# A minibinder for the YbaB/EbfC DNA-binding family protein of Nocardioides

The target is a YbaB/EbfC DNA-binding family protein from Nocardioides.

Target sequence: MTMSRLEAVLATIDAQADTALTKLDQAQQFATRSEHLAVEGASADEVAKVTVDGTGQVQSITIDDDVRHLSGAQVAGSVMEALRQAQRRLSYHVEQLGTEIYGPGSPSVQAFSQAYRDRYGYEEDEDR

Starting minibinder: SPDDALRALIPVAVKTERVVRKIRELVREIPHHDEPFVPYLVRDLNKGVYEINSSLLRLIEEAPEEIEEEEE

Backbone model:
Amino acid sequence: MTMSRLEAVLATIDAQADTALTKLDQAQQFATRSEHLAVEGASADEVAKVTVDGTGQVQSITIDDDVRHLSGAQVAGSVMEALRQAQRRLSYHVEQLGTEIYGPGSPSVQAFSQAYRDRYGYEEDEDR
Amino acid sequence: SPDDALRALIPVAVKTERVVRKIRELVREIPHHDEPFVPYLVRDLNKGVYEINSSLLRLIEEAPEEIEEEEE
């Protein structure tokens, strides 16, 4: 191997290491910030609000005090509706966080964002 | 020159060791998260390590003996 070929291979490895360090930093930022995801959904009648974490699991449920005219089945339906919206919004929040950290058009963001959308659906926060 | 080759190799070796060590630390931490994104982050990081290892193997196979630190 000539010194010129050695220098070319070392330059390649150096560039690969730099790219890997960048992806490592992005992955650390994403993992750290995703730990703090708390996404709320609400039923259309606003009877129930549900908050989910980054795994899509329920953190909290809030039910309006003005439910005396509703059956238990109606209240349960409102909770499930709020949960589904929270999960759809989770997909949006994960995509937004990934785009912020990795940049638009990242193949990694596209892949895991699609996994969230397939599992939970999708809804932007501007649903008013 | 052997001295020139060593001078070129050292900074790359140091950076590569740092990358592998940091990736190992993060990969150990990430699987404690049950979020759907975890497998994709782990795969992306492991791909980076694989690419570096592949290039290192080419370097070892093609390097003059005075540059290599290992015996085959």
């Amino acid at each position: 191997m000539t010194m010129s070929r050695l220098e070319a291979v070392l330059a390649t490895i150096d560039a690969q290491a730099d790219t890997a360090l960048t992806k490592l930093d992005q992955a650390q930022q994403f993992a750290t910030r995703s730990e703090h995801l708390a996404v709320e959904g609400a039923s259309a009648d606003e009877v129930a609000k549900v908050t989910v974490d980054g795994t899509g699991q329920v953190q909290s449920i809030t039910i309006d005090d003005d439910v005396r005219h509703l059956s238990g089945a109606q209240v349960a339906g409102s909770v499930m509706e709020a949960l589904r919206q929270a999960q759809r919004r989770l997909s949006y929040h994960v995509e937004q966080l990934g785009t912020e950290i990795y940049g638009p058009g990242s193949p990694s963001v596209q892949a895991f964002s699609q996994a969230y959308r397939d599992r939970y659906g999708y809804e932007e926060d501007e649903d008013r | 020159s052997p001295d020139d080759a060593l001078r070129a190799l050292i900074p790359v070796a140091v950076k590569t060791e740092r990358v592998v060590r940091k990736i190992r630390e993060l990969v150990r931490e990430i699987p404690h998260h049950d979020e759907p994104f975890v497998p994709y982050l782990v795969r992306d990081l492991n791909k980076g390590v694989y690419e570096i290892n592949s290039s290192l193997l080419r370097l070892i196979e093609e390097a003059p003996e005075e540059i290599e630190e290992e015996e085959e």

All structures and outcomes described here are computational predictions, and none has been checked by experiment.

## Along the binder's helices

With E51S, the binder may well bind the target less avidly than the starting design does. Position 51 is on binder helix 2, where glutamate and serine alike only graze target Q16. The substitution shortens the side chain and removes a charge, but the contacts do not explain the loss. The starting sequence remains the working design, on which the next variant is built.

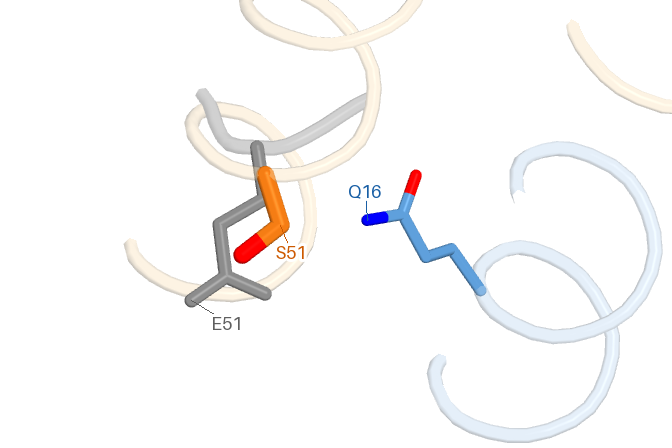
E51S beside target Q16, with the old side chain in gray, the new one in orange and the target residue in blue. These views use one predicted model apiece and draw its polar contacts as dashes; a bond that most other predictions lack is treated as absent in the text.

As a result of E51D, predicted affinity roughly holds. Aspartate keeps the negative charge on a shorter side chain and makes the same glancing contact with target Q16. The full length of glutamate therefore seems unnecessary here. A tie does not replace the working design, so E51 stays.

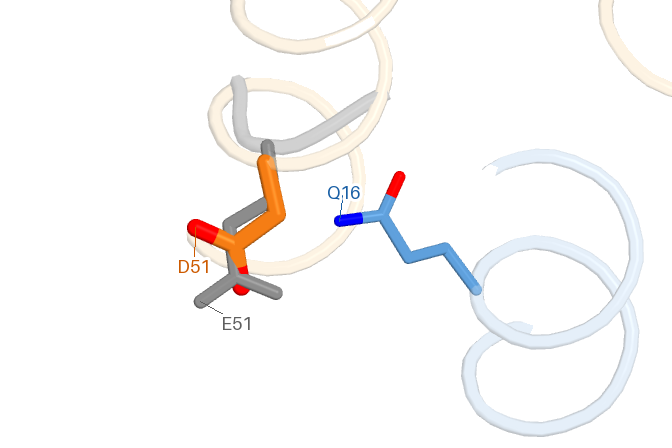
E51D beside target Q16.

T16V: no real change in predicted binding. On binder helix 1, T16 brushes target I13. Valine, which has a methyl in place of the hydroxyl, brushes target A17 as well. Elsewhere, binder R18 settles against target L21, while binder L45 loses target A27. These shifts bring no net benefit, and the substitution is set aside.

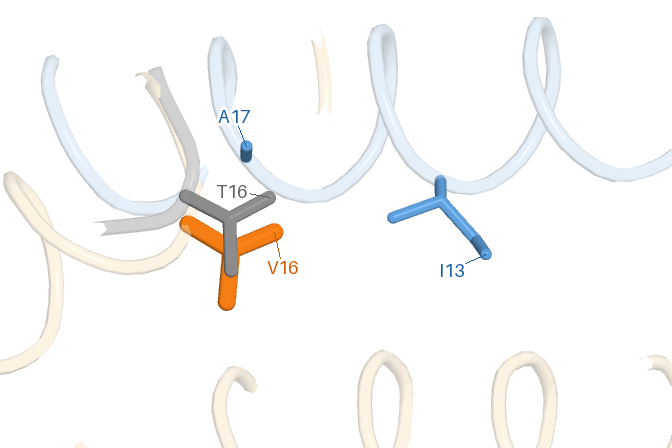
T16V with target I13 and A17.

If I had to sum up the prediction for L56I in a word, it'd be worse. L56, on binder helix 2, rests against target I13, which isoleucine hardly reaches. The two side chains are isomers, but isoleucine branches closer to the backbone, so shape is the likely problem. Binder L45 also loses target A27, though T16V shows that this can happen without a net penalty. Leucine stays.

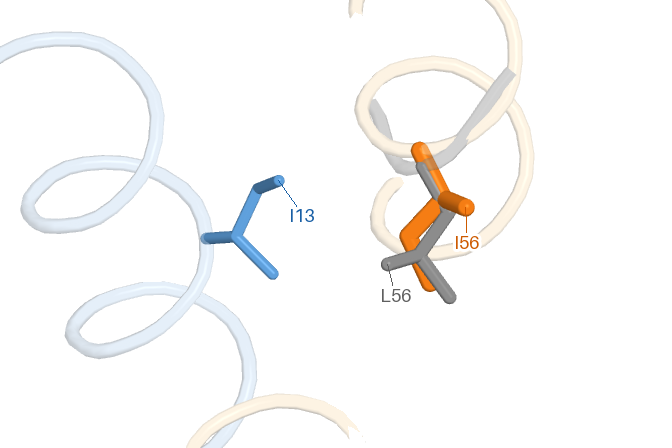
L56I next to target I13.

K15F renders the binder neither more nor less potent in predicted binding. On binder helix 1, K15 forms salt bridges with target D14 and D18 and lies against target A17 and L21. Phenylalanine gives up the bridges but presses on target A17, D18 and L21, and binder I23 picks up target A20. Nonpolar contact plausibly makes up for the lost charge pairing. The working design keeps lysine.

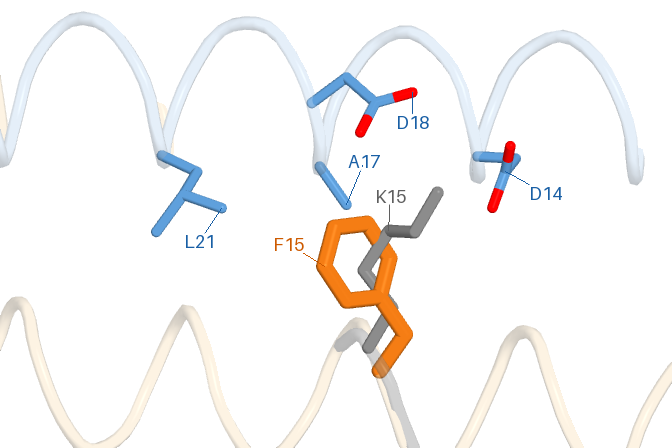
K15F among target D14, A17, D18 and L21.

## The target's aromatic patch and the adjoining helix

Benchmarked against the working design, the Y40W variant ranks about equally for predicted binding. Y40, early in binder helix 2, lies over target A111, F112 and A115. The larger tryptophan keeps A111 and F112 but loses A115. Farther away, binder D4 meets target M3, and binder E66 forms a salt bridge with target R5. The bigger ring offers no overall advantage and is not adopted.

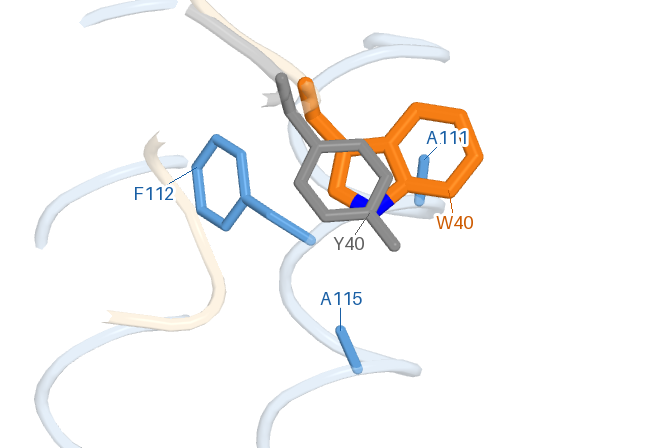
Y40W with target A111, F112 and A115.

With F37L, the binder is predicted to bind the target far less avidly. At the start of binder helix 2, F37 nestles among target F30, A31, S34, F112 and Y116. Leucine still reaches the aromatic residues but loses A31 and S34, and binder I23 parts from target L24. Being hydrophobic is apparently not enough: this site seems to need the breadth of a flat ring to fill it. F37 is retained.

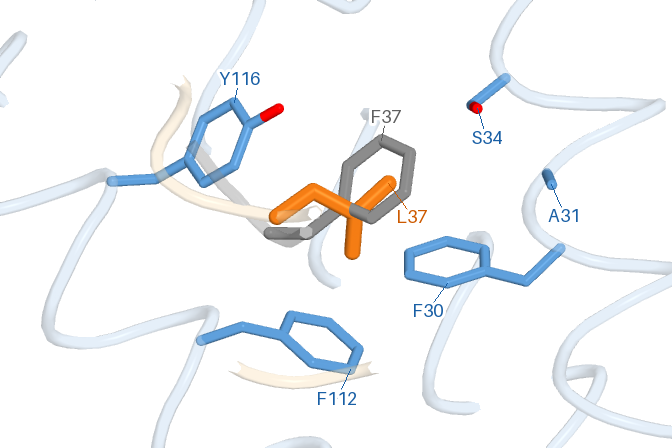
F37L among target F30, A31, S34, F112 and Y116.

As a result of V19I, computed affinity decreases. V19, on binder helix 1, sits against target A17 and L21. Isoleucine keeps both and adds target A20, but one turn along, binder I23 loses target L24. The extra carbon may wedge the helices apart, so that a gain at one residue costs its neighbor. Valine stays.

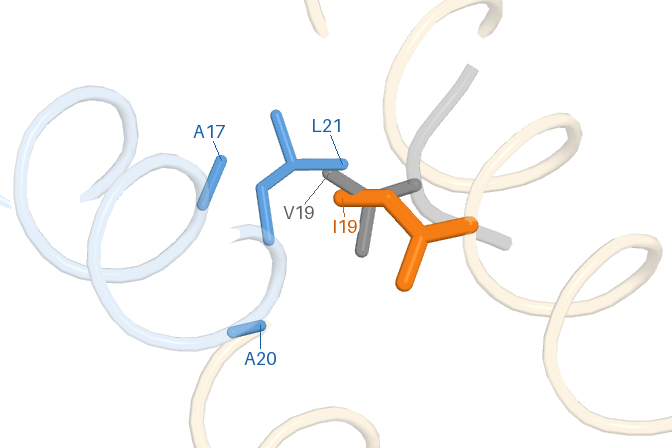
V19I with target A17, A20 and L21.

Y40I: essentially unchanged binding in the prediction. Isoleucine keeps tyrosine's contacts with target A111 and F112 and drops A115. Binder L59 gains target L6, while the salt bridge from binder D44 to target K23 disappears. Together with Y40W, this suggests that position 40 accepts quite different hydrophobic shapes and needs no ring. The working design continues with tyrosine.

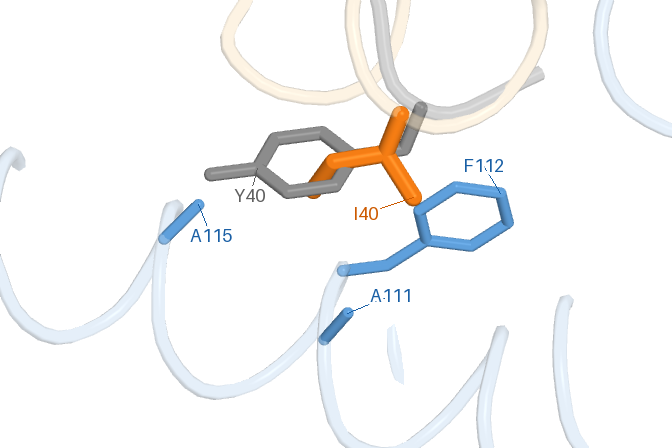
Y40I with target A111, F112 and A115.

## In and around the helical contact surface

Summed up in a word, the predicted effect of E25K is better. Neither glutamate nor lysine at this position on binder helix 1 makes a lasting contact with the target. The contact gained lies elsewhere, as binder K15 now packs against target D14. Reversing a charge might ease long-range repulsion between two proteins that are both acidic overall, but the contacts do not establish a cause. E25K is carried forward into the working design.

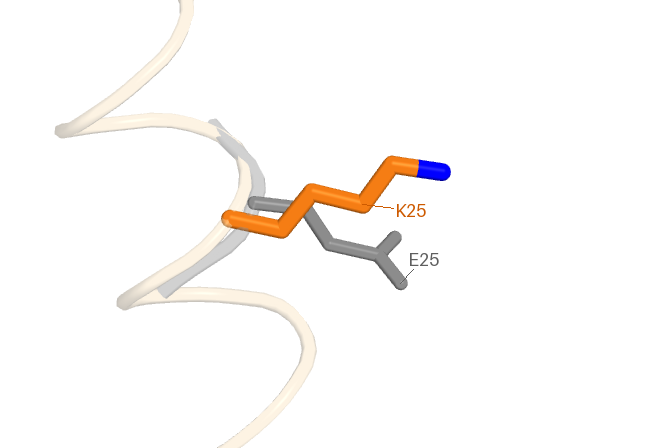
E25K, with no target residue near enough to be drawn.

L41A renders the binder less potent in modelled binding than the new working design. L41, on binder helix 2, leans on target A27, which alanine's lone methyl only skims. Other contacts go too: binder I23 with target L24, binder L45 with target A27, and the salt bridge from binder D44 to target K23. Leucine's bulk probably helps seat this whole region, and it is kept.

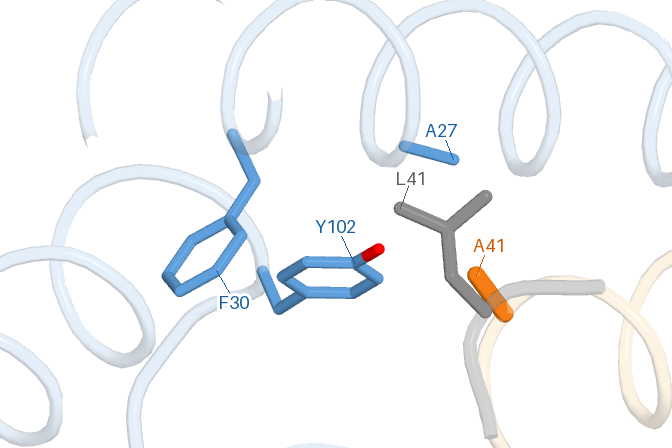
L41A with target A27, F30 and Y102.

Set against the working design, the I52W variant ranks far lower for predicted binding. I52, midway along binder helix 2, packs against target Q16. Tryptophan contacts both Q16 and A17 of the target, and binder L41 gains target Y102, so the contacts alone do not account for the drop. One possibility is that the rigid indole is too large for the space between the helices. I52 stays.

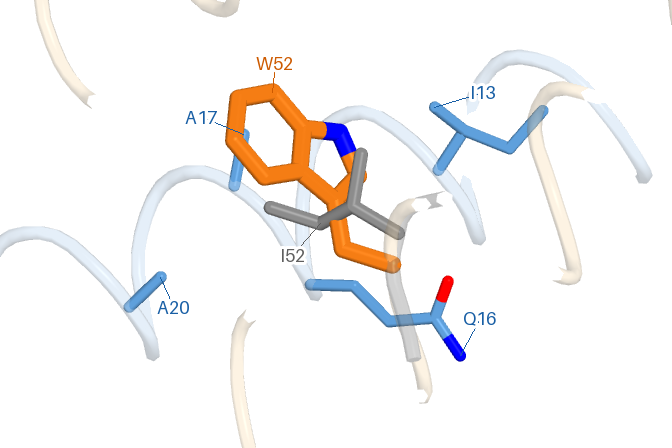
I52W among target I13, Q16, A17 and A20.

## The target's N-terminal stretch and the binder's loop

With E62I, the binder is expected to bind the target much as before. Late in binder helix 2, E62 lies against target M1, whereas isoleucine meets target R5 and V9. Binder R58 also gains target V9, but binder E35 loses target G54 and binder E66 loses target M1. The contacts are redistributed with no evident profit, and the variant is dropped.

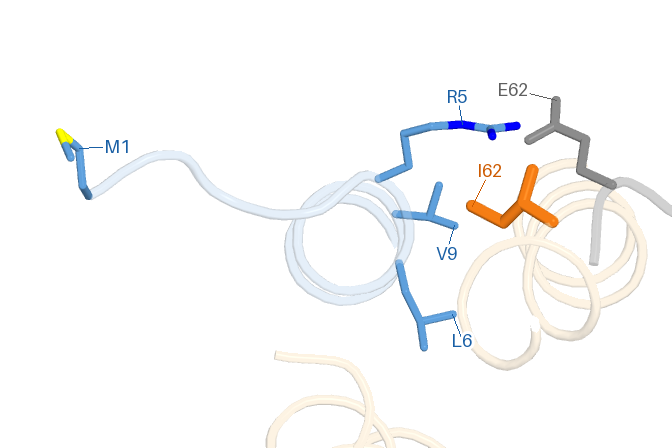
E62I with target M1, R5, L6 and V9.

As a result of P36E, predicted affinity falls steeply. P36, in the loop between the binder's helices, rests on target Y116 and directly precedes binder F37. The variant cannot be placed on the target with confidence, so its contacts are unknown. Proline restricts the backbone and offers a nonpolar ring, and losing either property could unsettle this end of the interface. Proline is retained.

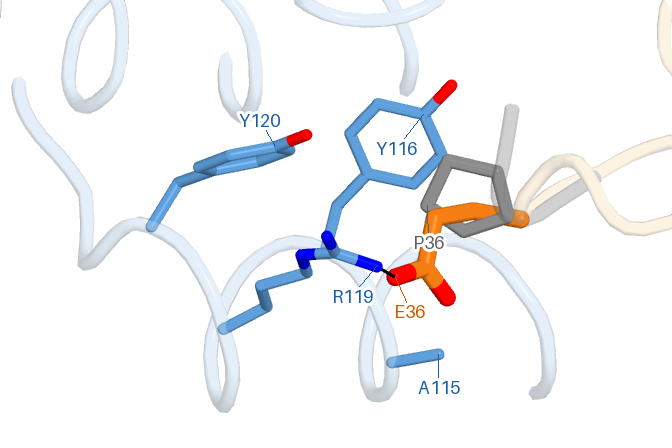
P36E with target A115, Y116, R119 and Y120.

E66N: about the same computed binding. Near the end of binder helix 2, glutamate and asparagine both lie against target M1. Neither the negative charge nor the extra length appears necessary for that contact. The working design is unchanged.

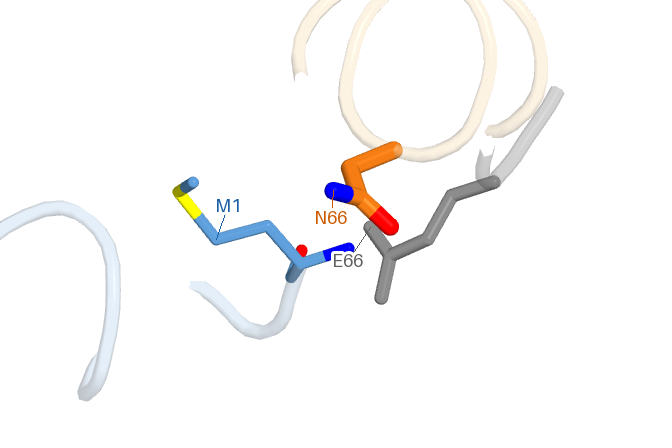
E66N beside target M1, with the old binder laid onto the new pose.

In a word, the prediction for V12T is neutral. V12, on binder helix 1, fits against target L10 and I13. Threonine has nearly the same branched shape and keeps both contacts, while binder L9 gains target L10. The site seems to tolerate a hydroxyl when shape is preserved, but with nothing gained overall, valine stays.

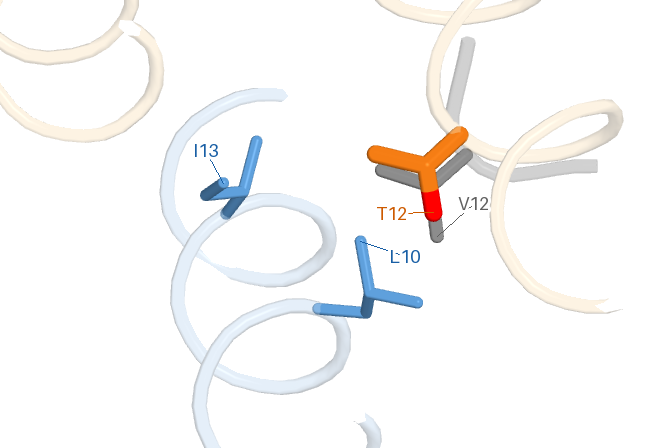
V12T next to target L10 and I13.

D34G renders the binder more potent at binding the target, according to the prediction. In the binder's loop, D34 only grazes target T55 and R119, and glycine keeps just the light touch on T55. No new contact explains the gain. Glycine allows backbone angles that other residues disfavor, which may relax the loop, and removing a negative charge might also help. D34G joins E25K in the working design.

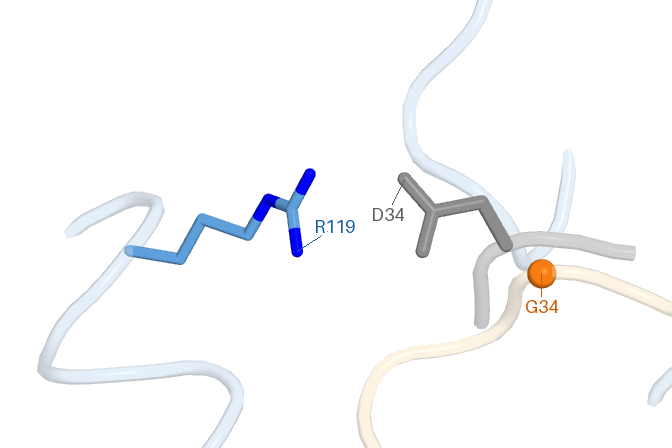
D34G near target R119.

Benchmarked against this updated working design, the E51N variant ranks about level for predicted binding. Asparagine, like glutamate, just brushes target Q16. Since aspartate and uncharged asparagine are both tolerated, lost charge is an unlikely explanation for the serine result. The position may prefer a polar side chain somewhat larger than serine. E51 remains.

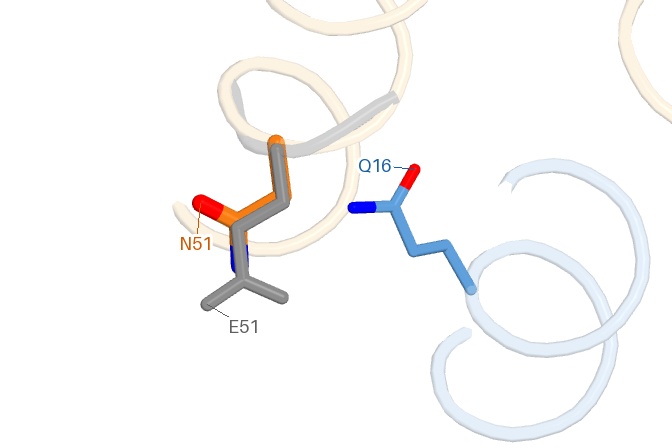
E51N beside target Q16.

With E35L, the modelled binder may well hold the target just as before. In the binder's loop, either side chain lies against target G54 and T55. Binder V19 gains target A20 and binder F37 gains target A31, without a net benefit. Removing a negative charge is evidently no guarantee of improvement, and the substitution is not carried forward.

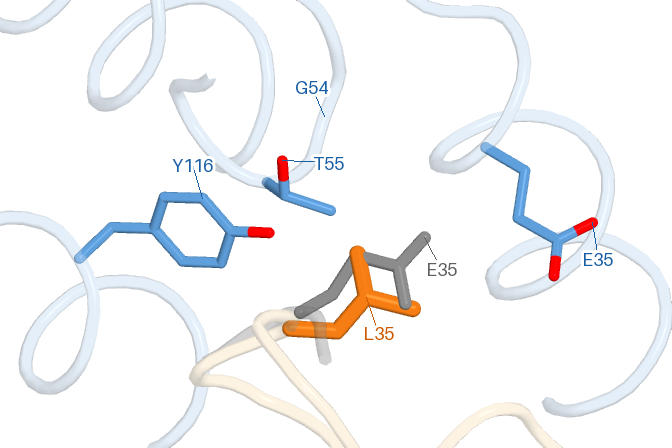
Binder substitution E35L with the target's own E35, G54, T55 and Y116.

## The interface as a whole

The best design overall carries E25K and D34G. Its predicted binding is far better than that of the starting design, and its interface is modelled with confidence.

Final sequence: SPDDALRALIPVAVKTERVVRKIRKLVREIPHHGEPFVPYLVRDLNKGVYEINSSLLRLIEEAPEEIEEEEE

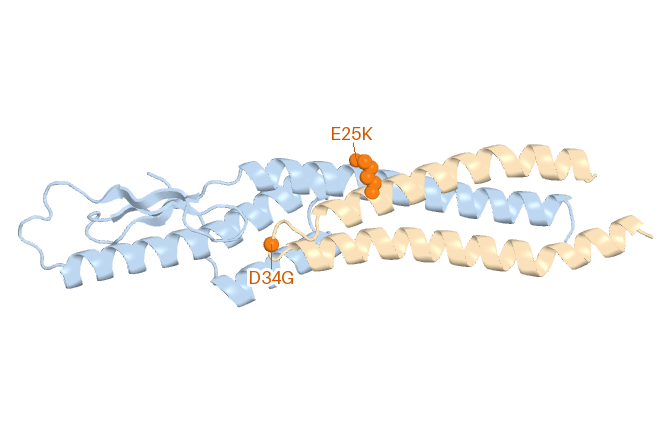
The final complex, with the target in pale blue, the binder in pale orange and the changes from the start, E25K and D34G, as orange spheres.

The predictions favor a binder that lays a largely nonpolar face along the target's N-terminal helical stretch. From binder helix 1, V12, V19, I23 and L26 cover target L10, I13, L21, L24 and A27. From binder helix 2, L41, L45, I52, L56 and L59 run back from target A27 to M1. Polar contacts accompany them: binder K15 pairs with target D14 and D18, and binder S55 and D44 form hydrogen bonds with target Q16 and S108, respectively. Where the loop meets helix 2, binder P36 and F37 engage the target's aromatic patch of F30, F112 and Y116.

Among the binder residues compared, the strongest predicted preferences are for proline at 36, phenylalanine over leucine at 37, and isoleucine over tryptophan at 52. Valine at 19 and leucine at 41 and 56 are also favored. Positions 12, 15, 16, 35, 40, 62 and 66 tolerate the alternatives tried. The gains come from lysine at 25 and glycine at 34, each replacing an acidic residue that has little or no contact with the target.

The predictions argue against glutamate at binder position 36, a smaller side chain at 37 or 41, added bulk at 19 or 52, branching near the backbone at 56, and serine at 51. They favor preserving the close fit of the nonpolar core and seeking improvement around its edges.